# Minibinder mutations against a DUF11 domain-containing protein

The target is a DUF11 domain-containing protein from Geodermatophilaceae.

Target sequence: MGLFFAGWQLRLLRAQRDREREVEQRGVAVMWRAKDVPTTADADGSSAASYEFTVYNPGKLPVRDVVVSVELPIEVRREHYDSSVDPTTSTLTLDTPVIAGGQHRVWVRRLRMQFDDRDRMRRMQCTVTFADLEGKTYTNLWGRGPRE

Starting binder sequence: DDYKEELAALDLDSDEGYDKFEQIEGEVFRALLAAIEKGGGFTEASIQLINERAAEFQKVEEAFNERQFYAN

Backbone model:
């Protein structure tokens, strides 16, 4: 009886700890918003807007090897601080080596696109991949579309 | 604490400064994580050190992102 209860209690404690860890890691999320969205096109029919991407770590422990993969529904060109423009792409990659527990990381990207396509950007899909301190990797999706 | 002087010297208004920031961040945290793992793994003290150092880097990162935001 005692050995049976002790074994069951150990399994229960391990399962609870694993579940709590998994809940914390499932809460690591990427979100985005557009800022300074233009209302008129430039002479060439394009426009640029700034996009803010945020990853929040709600757990108590840091996460490491954080990579955000952004799949865009349209082709864009990233504009840099010096006004140089990258080649056309439909993907972005954002990364950081660590996000501390209870903290966040923000990336801002200025993206140039065809003005008439700008409303399609709300369909972008973001995925965050990261590791915990034991080296276990996780992949969390954002962009299931907020309800309403 | 050599990284603190390097961070303070960064040009927040250039791509070169941002590239240097990412380089410093990567080197510091990769070295820190490797040392912790070699020293027997994560403790409450080493986790706290990671958190404190990450907060220092987060302040600099936010300063870069704020300037990119305003420059566009």
């Amino acid at each position: 009886m005692g050995l049976f209860f002790a074994g069951w209690q150990l399994r229960l404690l391990r399962a609870q700890r694993d579940r709590e860890r998994e809940v914390e890691q499932r809460g690591v999320a990427v979100m985005w918003r557009a800022k300074d969205v233009p209302t008129t096109a430039d002479a060439d029919g394009s426009s640029a807007a700034s996009y803010e991407f945020t990853v929040y770590n709600p757990g108590k422990l840091p996460v490491r090897d954080v990579v955000v993969s952004v799949e865009l529904p349209i082709e864009v060109r990233r504009e840099h601080y010096d006004s140089s423009v990258d080649p056309t792409t439909s993907t972005l990659t954002l990364d950081t080596p660590v996000i501390a527990g209870g903290q966040h990381r923000v990336w801002v990207r200025r993206l140039r696109m065809q003005f008439d396509d700008r409303d399609r950007m709300r369909r972008m899909q973001c995925t965050v991949t990261f590791a915990d301190l034991e080296g276990k990797t996780y992949t969390n999706l954002w962009g299931r579309g907020p309800r309403e | 604490d050599d990284y603190k002087e390097e961070l303070a010297a960064l040009d927040l208004d250039s791509d070169e400064g941002y590239d240097k920031f990412e380089q410093i961040e990567g080197e510091v945290f990769r070295a820190l994580l490797a040392a912790i793992e070699k020293g027997g793994g994560f403790t409450e003290a080493s986790i706290q050190l990671i958190n404190e150092r990450a907060a220092e880097f987060q302040k600099v990162e936010e300063a870069f992102n704020e300037r990119q935001f305003y420059a566009n």

All structures here are modelled, and every effect on binding is a prediction drawn from them.

## Binder helices 2 and 3

Trial 1 gives the starting binder, the first baseline, phenylalanine in place of Tyr18, leucine in place of both Phe21 and Ala54, and lysine in place of Glu37. Tyr18 hydrogen-bonds to target Arg105, which Phe21 grazes; Glu37 forms a salt bridge with target Arg64; and Ala54 brushes target Ala100 and Gln103. On this prediction, the mutations would make binding weaker, so the baseline stays. Leu54 meets target Val98 and Ala100, but Phe18 loses the hydrogen bond, and Leu21 and Lys37 make no lasting contact. Placing lysine near an arginine may contribute.

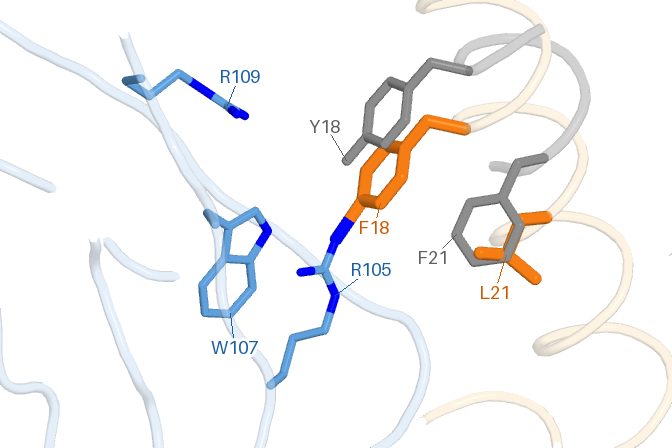
Phe18 and Leu21 near target Arg105, Trp107 and Arg109, with old side chains gray, new ones orange and target residues blue. Each close-up shows one of several predicted models, with close polar atoms joined by dashes; some don't hold up in repeat predictions, and the text doesn't count them.

Trial 2 puts tyrosine in place of both Leu33 and Glu37, binder residues that meet target Arg64. Their predicted effect on the target: a probable wash, and neither is kept. Tyr33 retains its contact and hydrogen-bonds to the backbone of target Pro97, while Tyr37 bonds to target Arg64 and the Leu133 backbone. These bonds may offset the lost salt bridge.

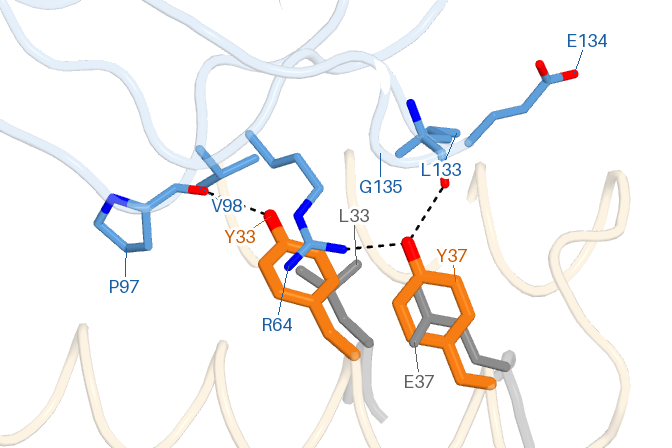
Tyr33 and Tyr37 with target Arg64, Pro97 and Leu133.

Trial 3 introduces methionine in place of Phe29, serine in place of Leu33, leucine in place of Gln58 and asparagine in place of Glu62. The originals touch, respectively, target Pro97 and Val98, Arg64, Gln103 and, faintly, His104. In this variant, predicted recognition of the target is poorer than in the baseline, which stands. The binder cannot be placed reliably, so contacts offer no explanation.

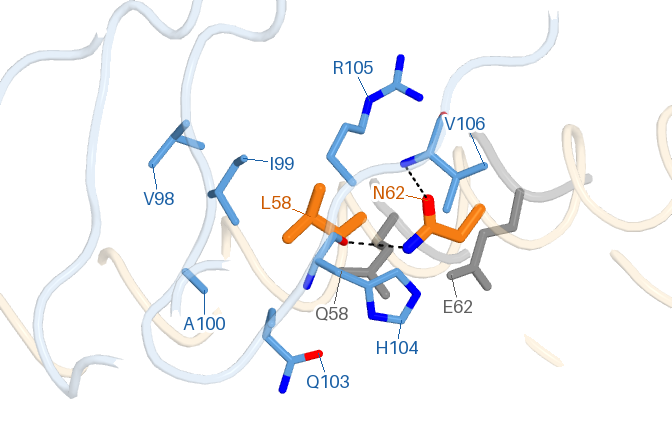
Leu58 and Asn62 near target Gln103, His104 and Arg105.

Trial 4 uses asparagine in place of Leu33, tyrosine in place of Glu37, glycine in place of Glu61 and isoleucine in place of Ala71. The first two originals meet target Arg64, Glu61 engages target Arg105 and Val106, and Ala71 touches target Tyr81. On this prediction, the set would make binding much weaker, and it is dropped. No dependable pose emerges. Glycine is a plausible liability, since it cannot form Glu61's salt bridge with target Arg105 and tends to destabilize helices.

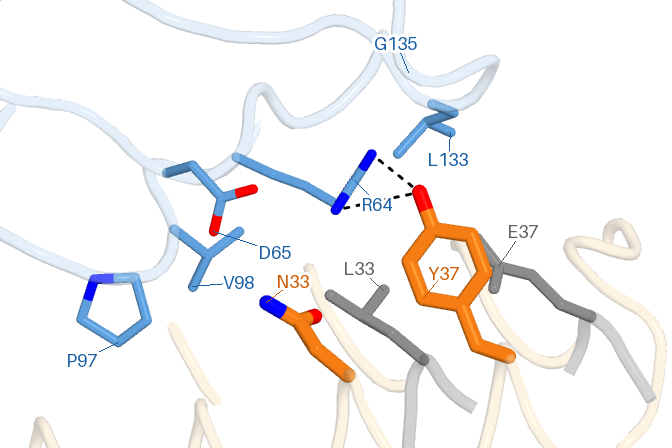
Asn33 and Tyr37 near target Arg64, Pro97 and Leu133.

Trial 5 places aspartate in place of Glu25, which hydrogen-bonds to target Thr96 and touches Pro97, and isoleucine in place of Gln68, which skims target Arg78, Val108 and Arg109. The pair's predicted effect: a probable improvement, and both enter the baseline. Asp25 forms a salt bridge with target Arg105, binder Tyr18 shifts its hydrogen bond from that arginine to the target Val108 backbone, and Ile68 has no consistent partner. The shorter acid may suit Arg105 better, although neither mutation is tested alone.

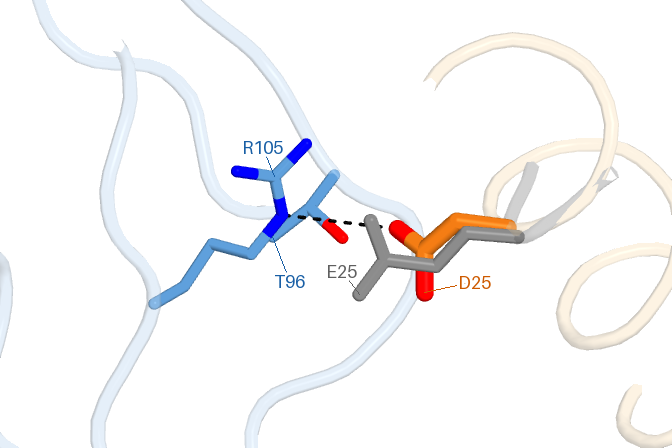
Asp25 with target Thr96 and Arg105, the old binder superposed on the new pose.

Trial 6 tests isoleucine in place of Asp15, which touches target Tyr81, and glutamate in place of Phe29, which covers target Pro97 and Val98. In this variant, predicted recognition is far poorer than in the baseline, and neither is retained. The pose is uncertain. Burying a charge against those nonpolar target residues could be costly, but Ile15 may also be responsible.

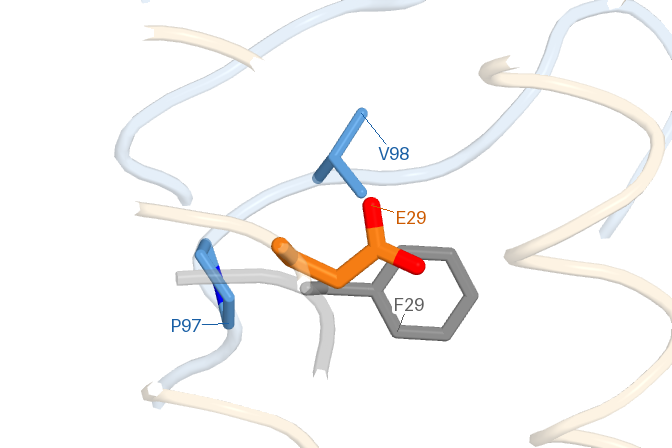
Glu29 near target Pro97 and Val98.

## The binder's tail and the start of helix 3

Trial 7 puts glutamine in place of Asn72, the binder's terminal residue, which has no persistent target contact in the baseline. On this prediction, the mutation would make binding about the same, and it is not kept. Gln72 only grazes target Arg33, so the longer amide apparently adds little.

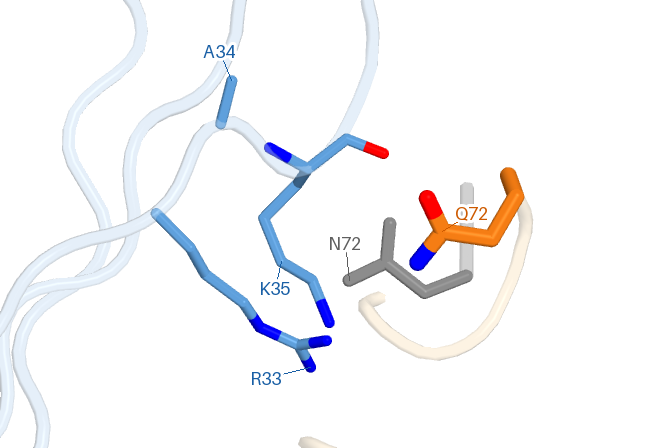
Gln72 near target Arg33, Ala34 and Lys35.

Trial 8 combines glutamine in place of Asn72 with glutamate in place of Ile47, which nestles against target Leu61, Pro62 and Leu133. The predicted effect: a probable large impairment, leaving the baseline unchanged. Of that patch, Glu47 retains only Leu133, while Gln72 brushes target Asp36. Because Gln72 alone is neutral, the loss points to Glu47, probably because this hydrophobic surface cannot compensate a carboxylate for the water it displaces.

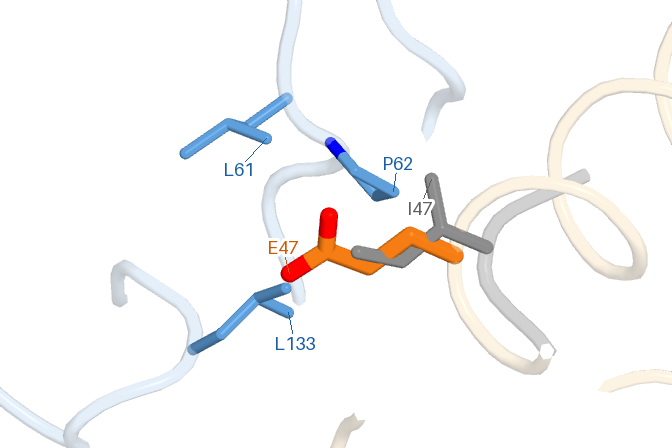
Glu47 with target Leu61, Pro62 and Leu133.

## Around target Pro97 and Val108

Trial 9 introduces leucine in place of both Asp25 and Gly26, and serine in place of both Asn51 and Phe69. Asp25 pairs with target Arg105, Gly26 skims target Pro97, Asn51's backbone bonds to target Gln103, and Phe69 meets target Lys35 and Val108. In this variant, predicted recognition is poorer than in the baseline, which remains. Leu26 rests against Pro97 and Ser51 adds a bond to Gln103, but Leu25 touches Arg105 without a salt bridge and Ser69 disengages. The losses probably outweigh the gains.

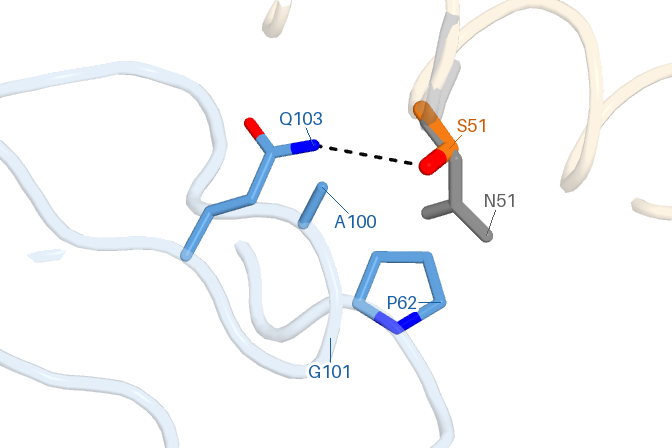
Ser51 near target Ala100, Gly101 and Gln103.

Trial 10 uses alanine in place of Glu16, lysine in place of Glu22, aspartate in place of Glu62 and isoleucine in place of Phe69. Glu16 and Glu62 lightly touch target Tyr81 and His104, respectively, Glu22 pairs with target Arg109, and Phe69 meets target Lys35 and Val108. On this prediction, the mutations would make binding stronger, and all join the baseline. The pose shifts, and Lys22 forms a salt bridge and a hydrogen bond with target Asp95. Ile69 keeps the nonpolar contacts and bonds through its backbone to target Arg110, Ala16 stands clear, and Asp62 grazes target Val106. The new charge pair may help, but its share cannot be separated.

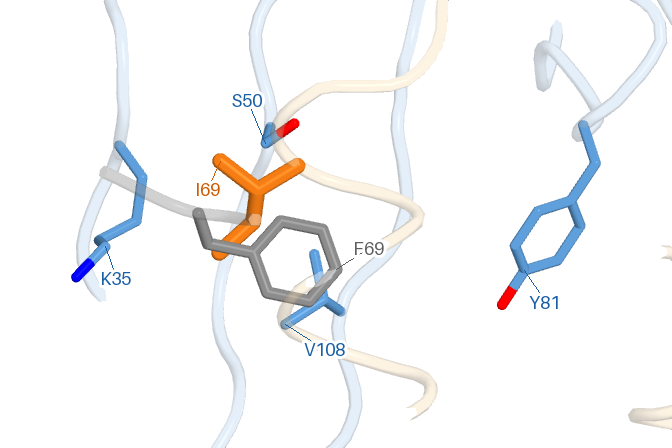
Ile69 with target Lys35, Ser50, Tyr81 and Val108.

Trial 11 puts asparagine in place of Phe29, the helix 2 residue over target Pro97 and Val98. Its predicted effect: a probable improvement, and Asn29 is carried forward. Both contacts persist, while binder Arg30 now reaches target Pro97 and binder Ala54 reaches target Val98. A compact, uncharged side chain may let the helices settle closer, which would also fit the setbacks of variants carrying the longer methionine or charged glutamate.

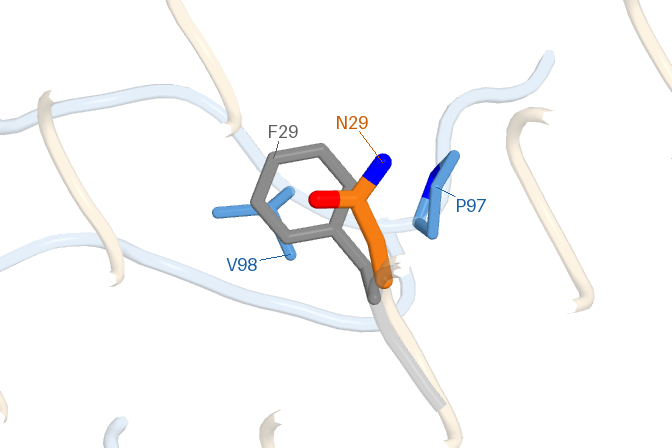
Asn29 against target Pro97 and Val98.

## Helix 3 and the binder's loops

Trial 12 tests phenylalanine in place of Ala54, which sits against target Val98 and Ala100, and asparagine in place of Ile68, which now contacts target Tyr81 and Val108. In this variant, predicted recognition is far poorer than in the baseline, and both are discarded. Phe54 extends to target Ile99, Gln103 and Arg105, and Asn68 adds a bond to the target Val108 backbone, while binder Asn51 loses its bond to target Gly101. The added contacts do not explain the result; crowding at 54 or polarity at 68 might.

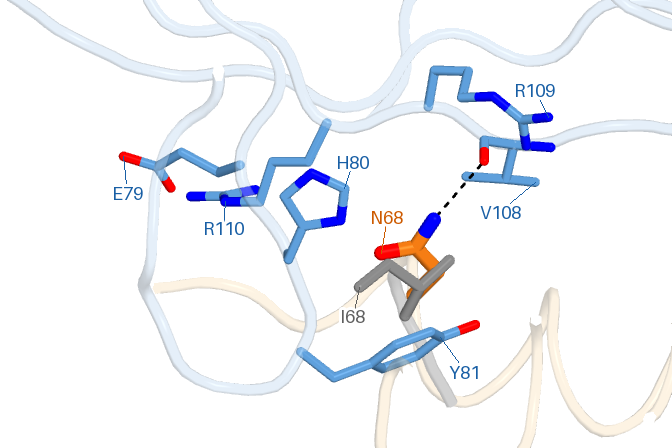
Asn68 near target His80, Tyr81 and Val108.

Trial 13 introduces leucine in place of Ala54, beside target Val98 and Ala100, and tyrosine in place of Phe57, which skims target Arg105. On this prediction, the pair would make binding much weaker, so the baseline holds. The model finds no trustworthy arrangement. Leucine may be too bulky here, or the added hydroxyl may disturb the binder's own packing.

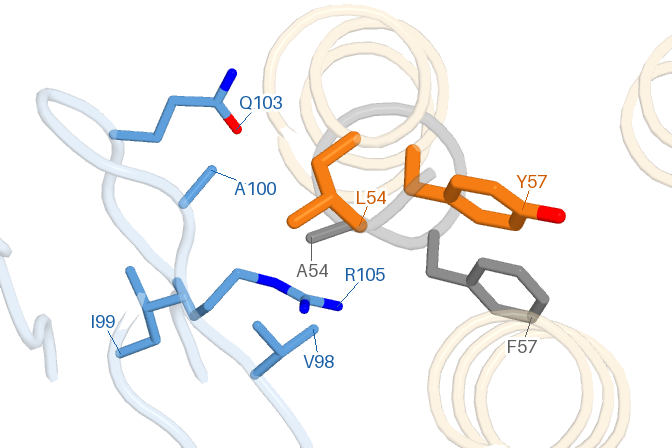
Leu54 and Tyr57 near target Val98, Ala100 and Arg105.

Trial 14 uses tryptophan in place of Phe42, leucine in place of Phe64, lysine in place of Arg67 and arginine in place of Ala71. Phe42 touches target Leu133, Phe64's backbone bonds to target Tyr81, and Arg67 and Ala71 brush that tyrosine, Ala71 also grazing target Arg110. The predicted effect: a probable large impairment, and none is kept. Trp42 and Lys67 preserve their contacts, but Leu64 disengages. Arg71 pairs with target Glu79 yet approaches the like-charged Arg110, and binder Lys22 loses its salt bridge to target Asp95. Repulsion and lost bonds may both contribute.

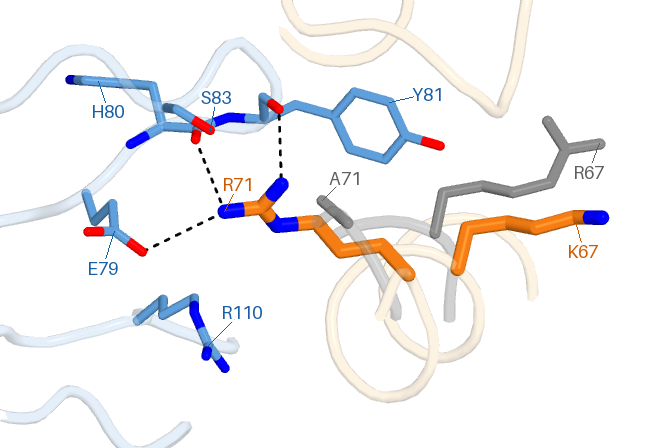
Arg71 and Lys67 near target Glu79, Tyr81 and Arg110.

Trial 15 pairs leucine in place of Phe42, which touches target Leu133, with tyrosine in place of Phe57, at the edge of target Arg105. In this variant, predicted recognition is far poorer than in the baseline, which is retained. No credible pose is found. Tyr57 is shared with trial 13 and is therefore suspect, though never isolated.

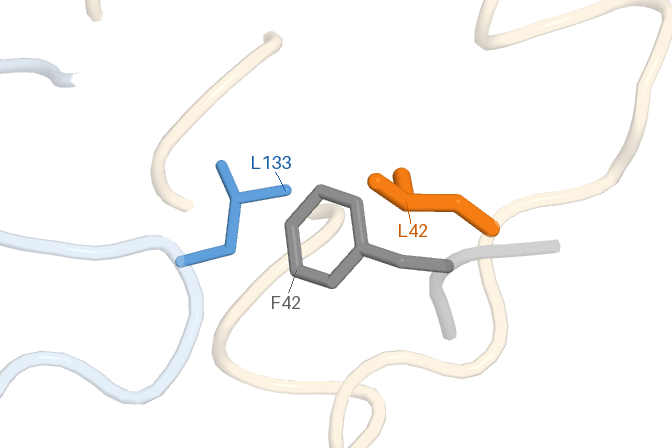
Leu42 near target Leu133, the variant superposed on the baseline's pose.

Trial 16 introduces glutamate in place of Ser14, isoleucine in place of Ala54, lysine in place of Gln58 and leucine in place of Phe64. Ser14 and Phe64 meet target Tyr81, Ala54 touches target Val98 and Ala100, and Gln58 lies against target Arg105. On this prediction, the set would make binding much weaker, and it is dropped. The pose shifts: Ile54 keeps its partners, Lys58 moves to target Gln103, Glu14 and Leu64 make no stable contact, and binder Asp15 leaves target His80. Bulk at 54, positive charge near Arg105 and the missing ring at 64 are all possible causes.

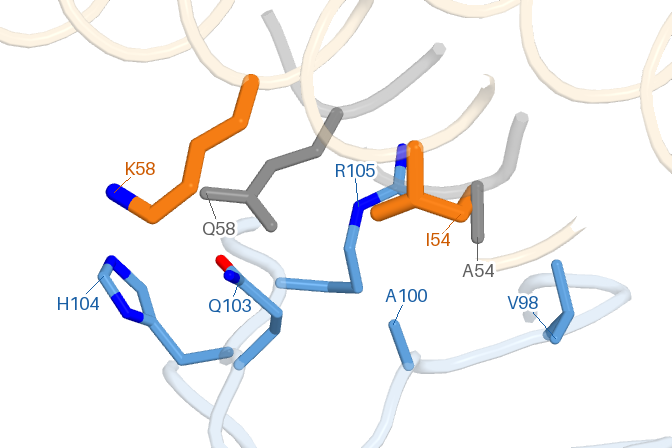
Ile54 and Lys58 near target Val98, Ala100, Gln103 and Arg105.

Trial 17 puts glycine in place of Asp13, which grazes target Tyr81, and alanine in place of Gln58, which touches target Arg105. The predicted effect: a probable improvement, and both are kept. Each retains its contact, while binder Asp25 gains a hydrogen bond to target Thr96 and binder Ile68 reaches target His80. The smaller residues may allow a closer fit, though their separate effects are unknown.

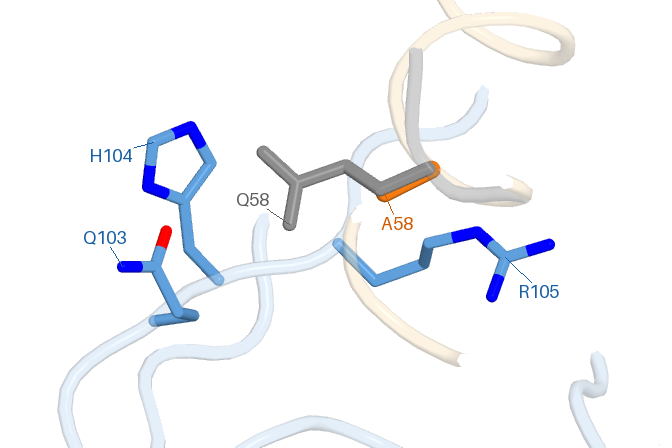
Ala58 near target Gln103, His104 and Arg105.

## The whole interface

The trial 17 variant is the best overall, with a confidently modelled interface and much stronger predicted binding than the start. It carries Gly13, Ala16, Lys22, Asp25, Asn29, Ala58, Asp62, Ile68 and Ile69.

Final binder sequence: DDYKEELAALDLGSDAGYDKFKQIDGEVNRALLAAIEKGGGFTEASIQLINERAAEFAKVEDAFNERIIYAN

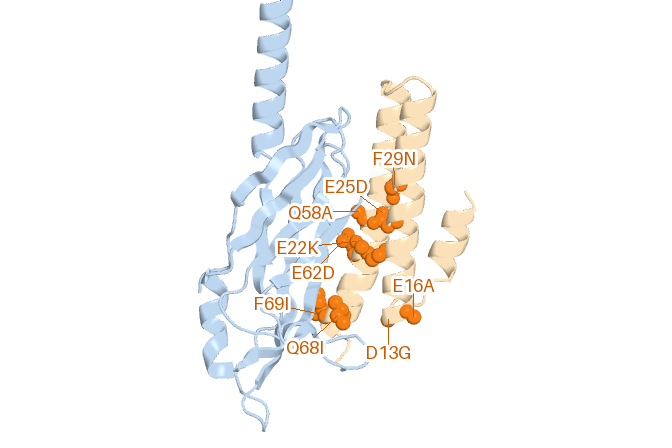
The final complex, with the target pale blue, the binder pale orange and side chains that differ from the start as orange spheres.

The predictions favor nonpolar binder residues over the target's hydrophobic patches: Phe42, Ile47 and Ile50 across Leu61, Pro62 and Leu133, and Ile68 and Ile69 around Val108. Near target Pro97, Val98 and Arg105, they favor compact, uncharged residues such as binder Asn29, Ala54 and Ala58. Complementary charges surround these contacts, with binder Asp25 and Glu61 meeting target Arg105, binder Lys22 meeting target Asp95, and binder Glu37 and Arg30 meeting target Arg64 and Asp65, respectively. Binder Asn51 and Asn65 hydrogen-bond to the target backbone.

The clearest feature to avoid is an acid at binder position 47. On evidence from combined mutations only, the predictions also disfavor enlarging binder Ala54, replacing Phe57 or Phe64, an acid at 29, glycine at 61, serine at 69, and positive charges placed beside the target's arginines.